The target is a DUF6924 domain-containing protein from Streptomyces carminius.

Target sequence: MVVRTDFSSEKRWNLLQQVLEPDERHSFTSYVEFVDDPAYRDVAPERFLELVSADGPGAGFLFVADRIALLDDEFPLVVLGLSRYKERGTTFRTCAFEVDAVSGNLSVCHMGFDEFAEAVDPDGVFRGF

Starting minibinder sequence: SRKEAAEAGALLLIETYVGKAIRKGETFDEEVFERLLKAVKERVKELGIEVDEEYIRKSLPEVWEFVKERKERHAAQ

Structure prediction before any mutation:
Amino acid sequence: MVVRTDFSSEKRWNLLQQVLEPDERHSFTSYVEFVDDPAYRDVAPERFLELVSADGPGAGFLFVADRIALLDDEFPLVVLGLSRYKERGTTFRTCAFEVDAVSGNLSVCHMGFDEFAEAVDPDGVFRGF
Amino acid sequence: SRKEAAEAGALLLIETYVGKAIRKGETFDEEVFERLLKAVKERVKELGIEVDEEYIRKSLPEVWEFVKERKERHAAQ
């Protein structure tokens, strides 16, 4: 899921959704759901640890579209670990271009959250391997 | 099947290696192909993904074109 927490620009939010549209020509393309609920305005990413049950089912991670993510040309989304294990509550950022790879590899469990977090650029943004 | 899962994992790995090269402005020539193939093969082995090298060789140019087309589409918006 990609959860919106900045509501300052509908134009930037709509553009992010276009950037993240799946390409159905490839079976490995990831699909993300968008959450556009004003109740999450300015909610810090760690608050979602409390809002998502530790016992509930889930993808084990969450994308957050905050102000930084929506105003930057690369859309550097927050990736939050939701698992009840070591990655819970940890974060890194990923540019929107790589969301398909991050979401897909985490979902099929071929790569751990820490492998992406350790591969970020010096500015904390994952831009590929 | 286990084969299909390994192939899907390899495609997702190829995507992130190809994506970085494309974002750096590299052109898909023999040197880039061999460099990326070597990197993907090494990573697949590290992760224990059991996929044939021939599958990686065949898939690499296909994923390159897919990711390049995605980048061009995004730039036009």
């Amino acid at each position: 899921m990609v959860v919106r927490t900045d509501f300052s620009s509908e134009k930037r939010w709509n553009l992010l959704q276009q950037v993240l549209e799946p390409d159905e020509r490839h079976s490995f393309t990831s699909y993300v759901e968008f959450v556009d609920d004003p109740a999450y305005r300015d909610v810090a990413p760690e608050r979602f640890l409390e809002l998502v049950s530790a016992d509930g089912p889930g993808a084990g991670f969450l994308f957050v579209a905050d102000r930084i993510a929506l105003l930057d040309d690369e859309f550097p989304l927050v990736v939050l670990g939701l698992s009840r294990y070591k990655e819970r509550g940890t974060t890194f950022r990923t540019c929107a271009f790589e969301v398909d790879a991050v979401s897909g590899n985490l979902s099929v469990c071929h790569m751990g959250f820490d492998e992406f977090a350790e591969a970020v650029d010096p500015d904390g943004v994952f831009r590929g391997f | 099947s286990r084969k299909e899962a390994a192939e899907a994992g390899a495609l997702l790995l190829i995507e992130t290696y190809v994506g970085k090269a494309i974002r750096k402005g590299e052109t898909f020539d023999e040197e880039v192909f061999e460099r990326l193939l070597k990197a993907v093969k090494e990573r697949v082995k590290e992760l224990g993904i059991e996929v044939d090298e021939e599958y990686i060789r065949k898939s690499l140019p296909e994923v390159w074109e897919f990711v390049k087309e995605r980048k061009e589409r995004h730039a036009a918006q």

All structures here are predicted, and each mutation's effect comes from comparing computed interfaces rather than from measurement.

We begin with G9L/E69N, in the binder's first and third helices, and the design ranks worse. The binder has no reliable placement on the target before or after, so contacts cannot explain the difference. The starting sequence remains the working design.

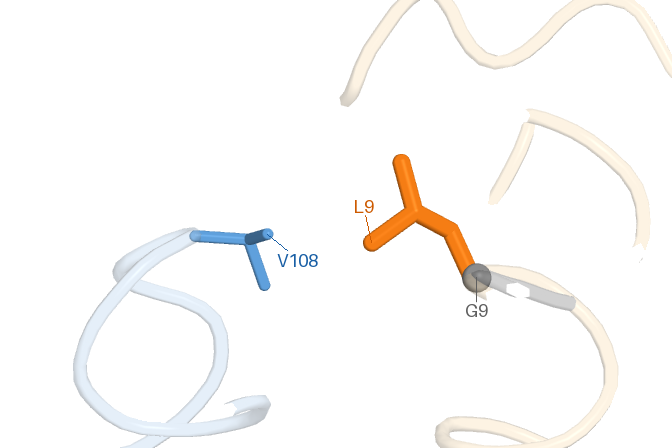
G9L near target Val108, with the old binder laid onto the new pose, the old residue in gray, the new in orange and the target's in blue. Only one of the repeated predictions is pictured each time, with dashes for its possible hydrogen bonds; some don't hold up in repeat predictions, and the text doesn't count them.

With H74F, in the third helix, the modelled interface improves greatly. The binder now takes up a defined position, with Phe74 resting against target Val19, Ala96 and Phe97. Phenylalanine is more hydrophobic than histidine and plausibly anchors the helix on this nonpolar patch. H74F enters the working design.

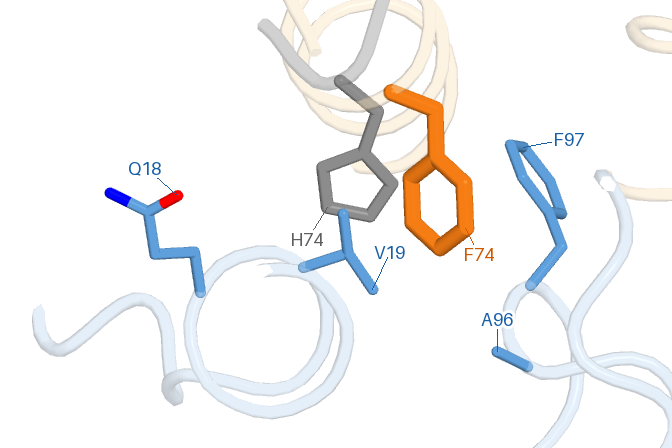
H74F with target Gln18, Val19, Ala96 and Phe97.

G19N/F74V makes the modelled interaction much weaker, and the binder's placement becomes uncertain again. Binder Gly19, in the first helix, only grazed target Phe97 and Glu98. Valine is probably too short to replace the ring at 74, though the asparagine may share the blame. We keep neither.

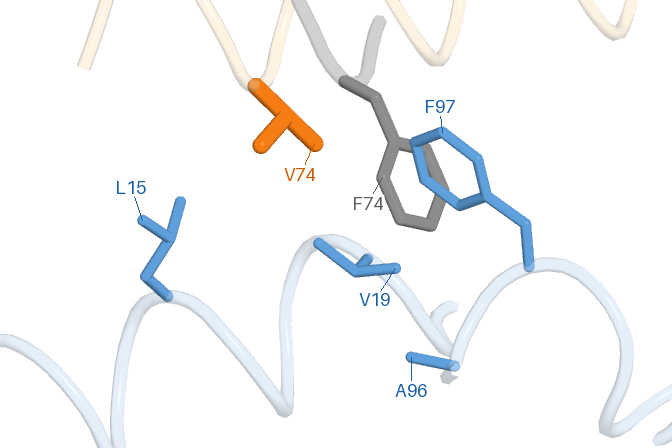
F74V with target Leu15, Val19, Ala96 and Phe97.

Next, G9V/K71V is predicted to be harmful and is set aside. Binder Val9 settles against target His110, which glycine hardly reached, but Val71 gives up the lysine's contact with target Phe97. Binder Leu12 also loses its backbone hydrogen bond to target Asn105 and its contact with Val108. The losses seem to outweigh the gains.

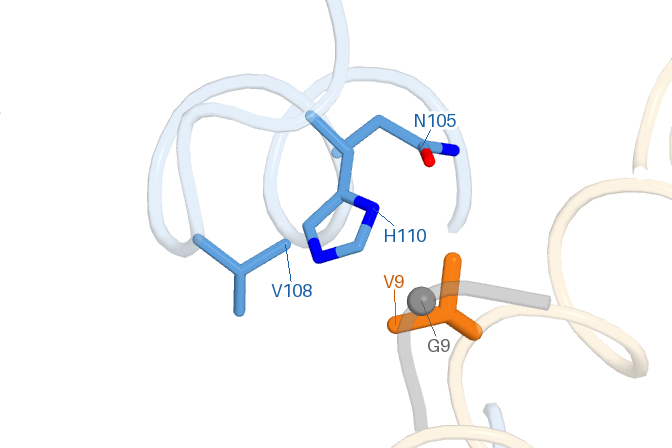
G9V with target Asn105, Val108 and His110.

E15S, in the first helix, also ranks worse and is dropped. Binder Glu15 lies close to target Asp100, so removing its charge might look attractive. Yet it also leans on Asp100 and Ala101, whereas serine only skims the surface, and Leu12 again loses its hold on target Asn105 and Val108. The glutamate's packing may be worth more than the repulsion costs.

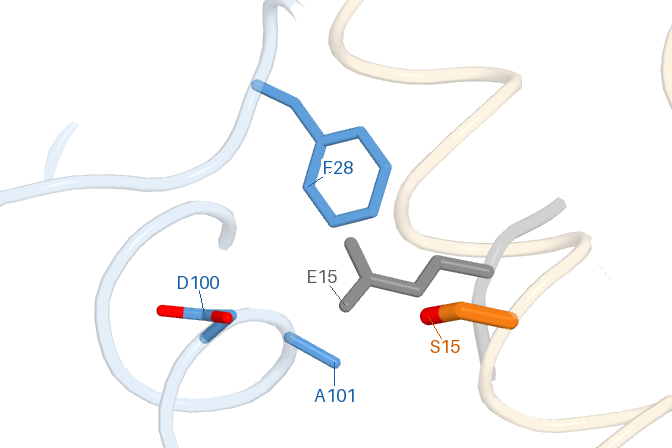
E15S with target Phe28, Asp100 and Ala101.

Under L12I/F74E the modelled interface deteriorates sharply, leaving no dependable pose. Binder Leu12 had fitted against target Phe28, Gly104 and Val108. Isoleucine branches closer to the backbone, while glutamate brings a charge to the nonpolar patch at 74. Either could be responsible, and both are discarded.

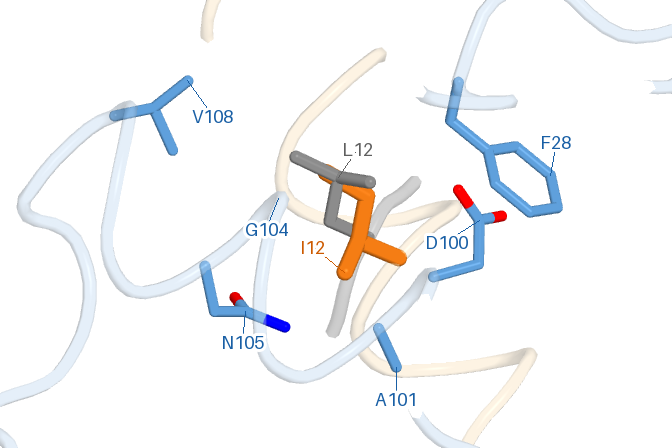
L12I with target Phe28, Gly104, Asn105 and Val108.

R70Q is predicted to be very harmful, so the arginine stays. From the third helix, binder Arg70 lies against target Phe97, hydrogen-bonds to its backbone and forms a salt bridge with Asp100. Glutamine keeps only the packing, and the first helix loses contacts too. Both reach and positive charge appear to matter here.

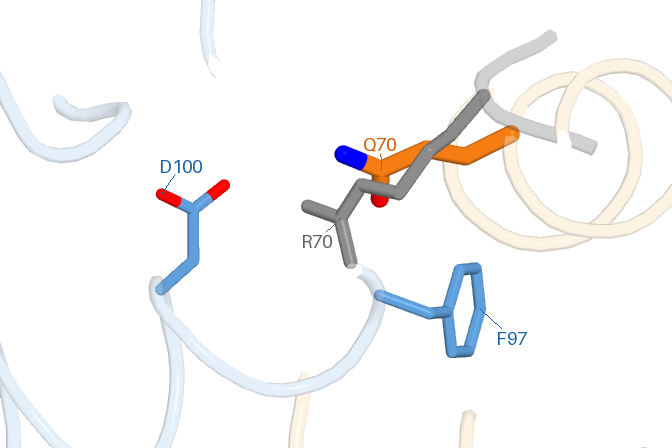
R70Q with target Phe97 and Asp100.

The pair T16N/F74L ranks far worse, yields no trustworthy pose and is rejected. Binder Thr16 had touched target Ala101, Phe126 and Phe129, sharing a backbone-to-backbone hydrogen bond with Phe129. Asparagine may suit these nonpolar neighbours poorly, and leucine lacks the flat ring of binder Phe74, but this step cannot separate the effects.

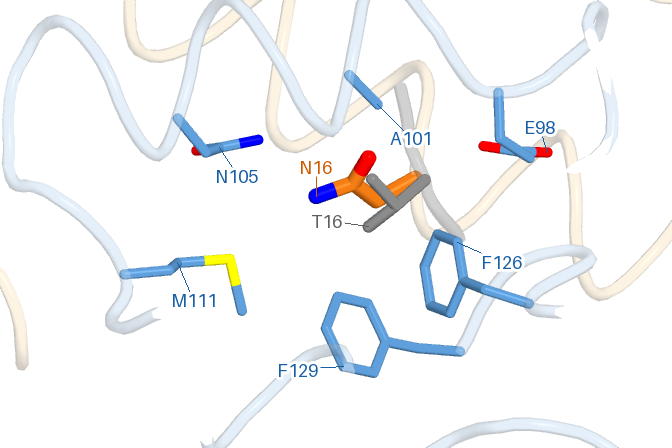
T16N with target Ala101, Phe126 and Phe129.

L12Q/E15D likewise leaves the modelled interaction much weaker, with no clear docking position. Glutamine puts a polar group where leucine met target Phe28 and Val108, and aspartate keeps the negative charge near target Asp100 with less chain to pack. The working design is unchanged.

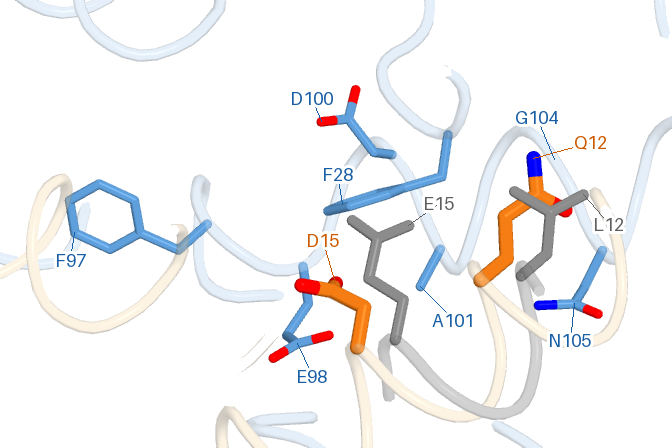
L12Q/E15D with target Phe28, Asp100, Ala101, Gly104 and Asn105.

L12H/G19R is predicted to be harmless, ranking about the same, and is not adopted. Binder His12 retains target Gly104 and the Asn105 bond but loses Phe28 and Val108. Binder Arg19 adds a salt bridge to target Glu98 and a hydrogen bond to the Phe97 backbone. The pose shifts, so gains and losses across the interface may be cancelling.

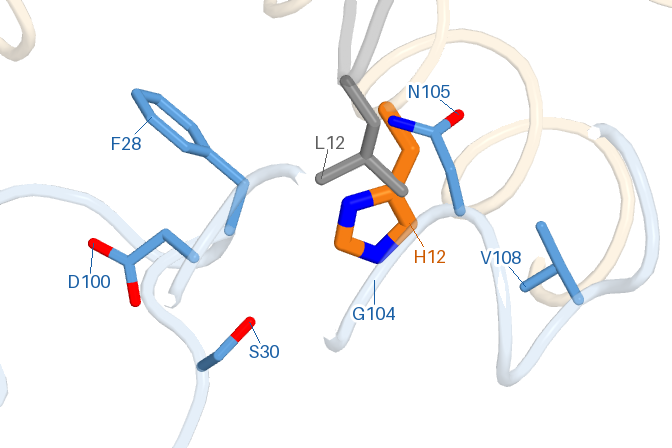
L12H with target Phe28, Gly104, Asn105 and Val108.

With T16S/Y17W the modelled interface deteriorates, and we keep neither mutation. Binder Ser16 holds on to target Phe129 and hydrogen-bonds to Glu98, but loses Ala101 and Phe126, perhaps for want of threonine's methyl group. Binder Trp17 meets Phe129 just as tyrosine did, so its larger ring finds no new partner.

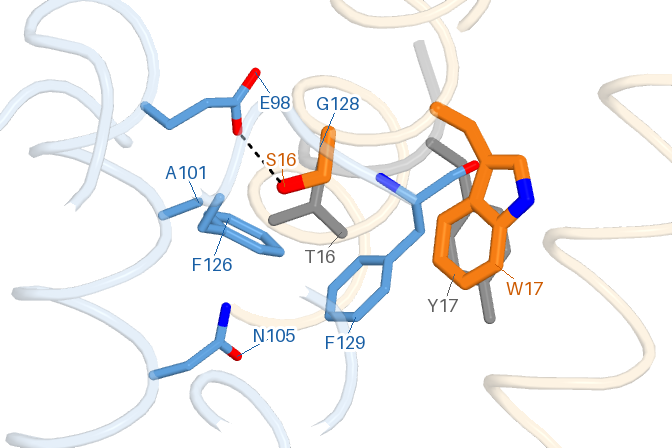
T16S/Y17W with target Glu98, Ala101, Phe126 and Phe129.

Y17M/F66R ranks far worse and is discarded, as the binder can no longer be placed reliably. Two aromatic side chains go at once: Tyr17, against target Phe129, and Phe66, in the third helix, against the target loop bearing Asp23, His26 and Phe28. Flexible replacements may fit these surfaces less well.

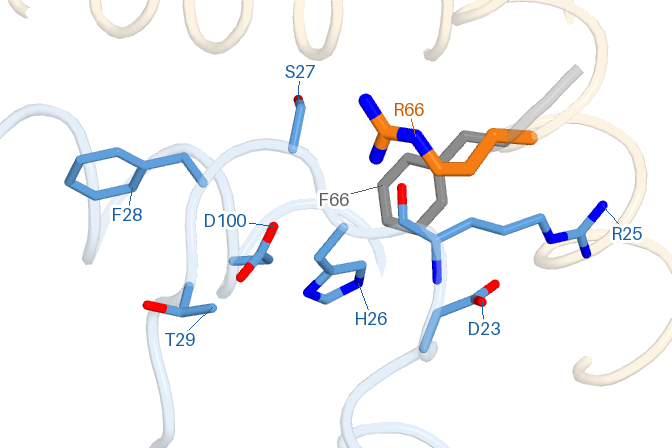
F66R with target Asp23, Arg25, His26 and Phe28.

A6Q/K20R, both in the first helix, makes the modelled interaction much stronger. Position 6 has no lasting target contact either way. Binder Lys20 lay against target Gly128 and Phe129, whereas Arg20 forms a salt bridge with Asp121, rests on Arg127 and hydrogen-bonds to the Gly128 backbone. Arginine's broad charged group can serve several partners and is the likelier cause, although it is not tested alone. Both mutations join the working design.

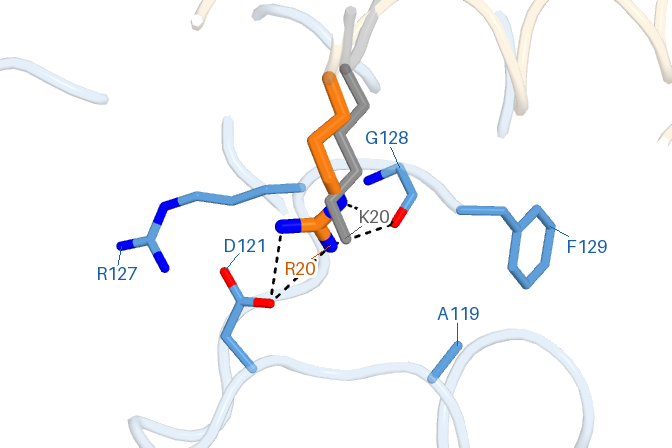
K20R with target Asp121, Arg127, Gly128 and Phe129.

L12F/R43Y is predicted to be harmful and is not kept. Binder Phe12 spreads onto target Asp100 and Ala101 but loses Val108. In the second helix, Tyr43 trades the arginine's salt bridge with target Glu115 for contact with Met111 and Phe129. Broader packing does not help here, possibly because it costs the charge pair.

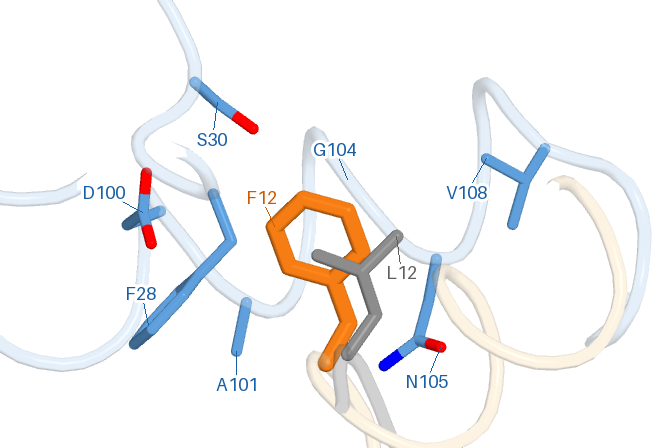
L12F with target Phe28, Asp100, Ala101, Gly104 and Val108.

With G9A/E69A the modelled interface improves, and both are carried forward. Binder Ala9 reaches target His110, and alanine generally favors a helix more than glycine does. Ala69 gives up a salt bridge with target Arg25 but ends the repulsion from Asp23, which now pairs with binder Arg73. Valine at 9 also reached His110, in a design that ranked worse, so that contact alone does not guarantee a gain.

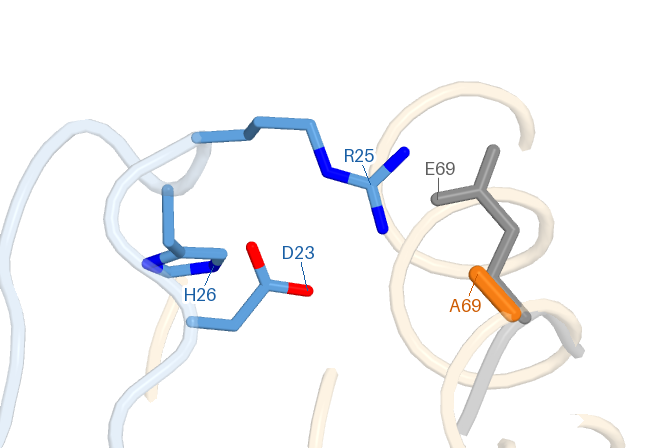
E69A with target Asp23, Arg25 and His26.

R23M, in the first helix, ranks far worse, so binder Arg23 is retained. Methionine still touches target Phe97 and Arg127 and adds Cys95, but it cannot make the salt bridge with Glu98 or the hydrogen bond to the Arg127 backbone. Nonpolar contact appears to be a poor substitute for those bonds.

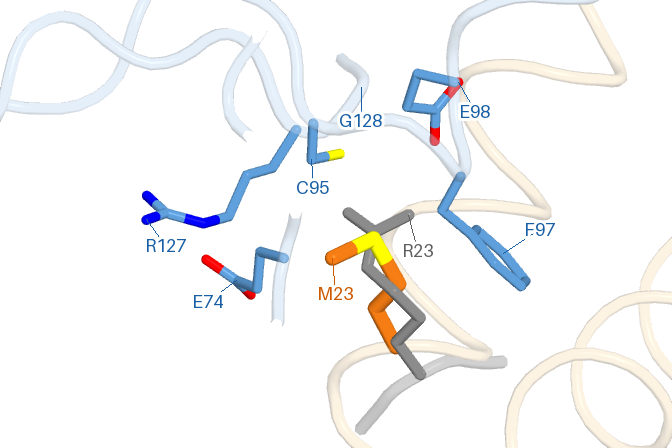
R23M with target Cys95, Phe97, Glu98 and Arg127.

L47Q/F66D makes the modelled interaction much weaker and is rejected. Binder Gln47, in the second helix, keeps target Met111 and adds a hydrogen bond to Glu115. Binder Asp66 pairs with target Arg25, but sits near the like-charged Asp23 and loses His26. The pose shifts and Leu12 parts from target Asn105 and Val108, so the new polar bonds may come at the expense of overall fit.

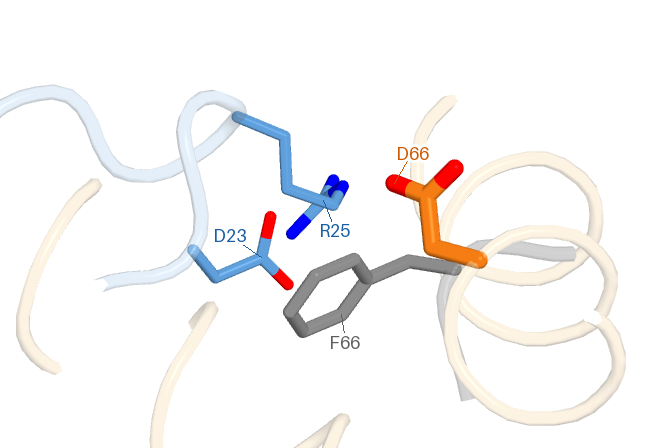
F66D with target Asp23 and Arg25, the old binder laid onto the new pose.

L13V/R70W is predicted to be very harmful, and neither mutation is kept. Position 13, in the first helix, makes only glancing contact either way. Binder Trp70 lies against target Val19 and Phe97 and hydrogen-bonds to the Val19 backbone, but loses the Asp100 salt bridge and the bond to the Phe97 backbone. Glutamine lost the same bonds, which points to position 70 as the likelier cause.

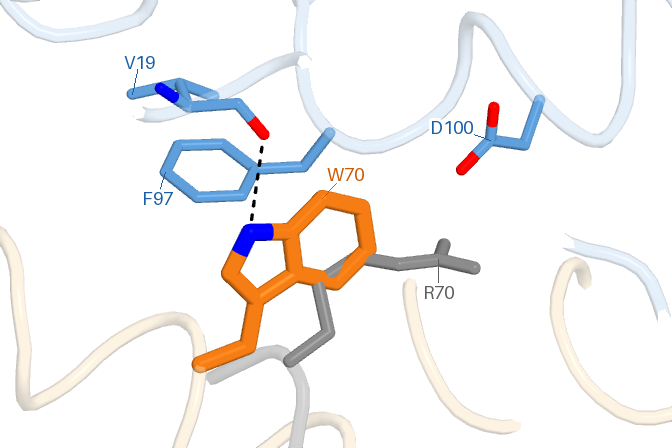
R70W with target Val19, Phe97 and Asp100.

The best design therefore carries A6Q/G9A/K20R/E69A/H74F. It ranks far better than the start and has a confidently predicted interface.

Final sequence: SRKEAQEAAALLLIETYVGRAIRKGETFDEEVFERLLKAVKERVKELGIEVDEEYIRKSLPEVWEFVKARKERFAAQ

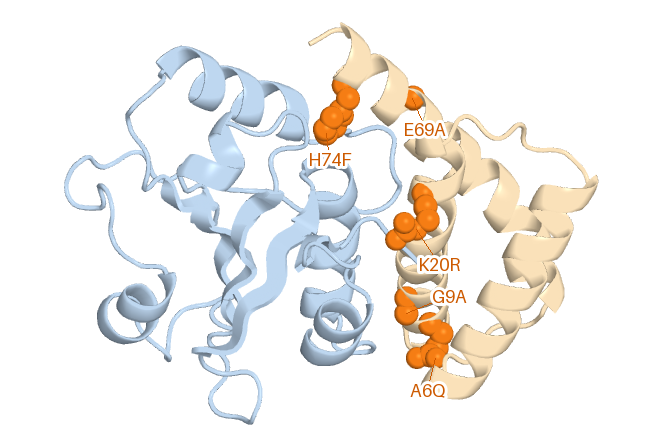
The final complex, with the target pale blue, the binder pale orange and the side chains that differ from the start as orange spheres.

For this target, the predictions favor a binder with hydrophobic anchors and well-placed arginines. Single mutations give the clearest support to phenylalanine at binder position 74, against target Val19, Ala96 and Phe97, and to arginines at 70 and 23, which pair with target Asp100 and Glu98 while bonding to the target's backbone. Glutamate at 15 is also preferred to serine, despite the nearby like charge.

Paired mutations suggest, less firmly, arginines at binder positions 20 and 43 for target Asp121 and Glu115, leucine at 12 against target Phe28 and Val108, Thr16 and Tyr17 against target Phe129, phenylalanine at 66, and alanine at 9 and 69. The predictions argue against replacing the arginines with uncharged residues, putting charge on the aromatic positions, or adding a local contact at the cost of binder Leu12's backbone bond to target Asn105.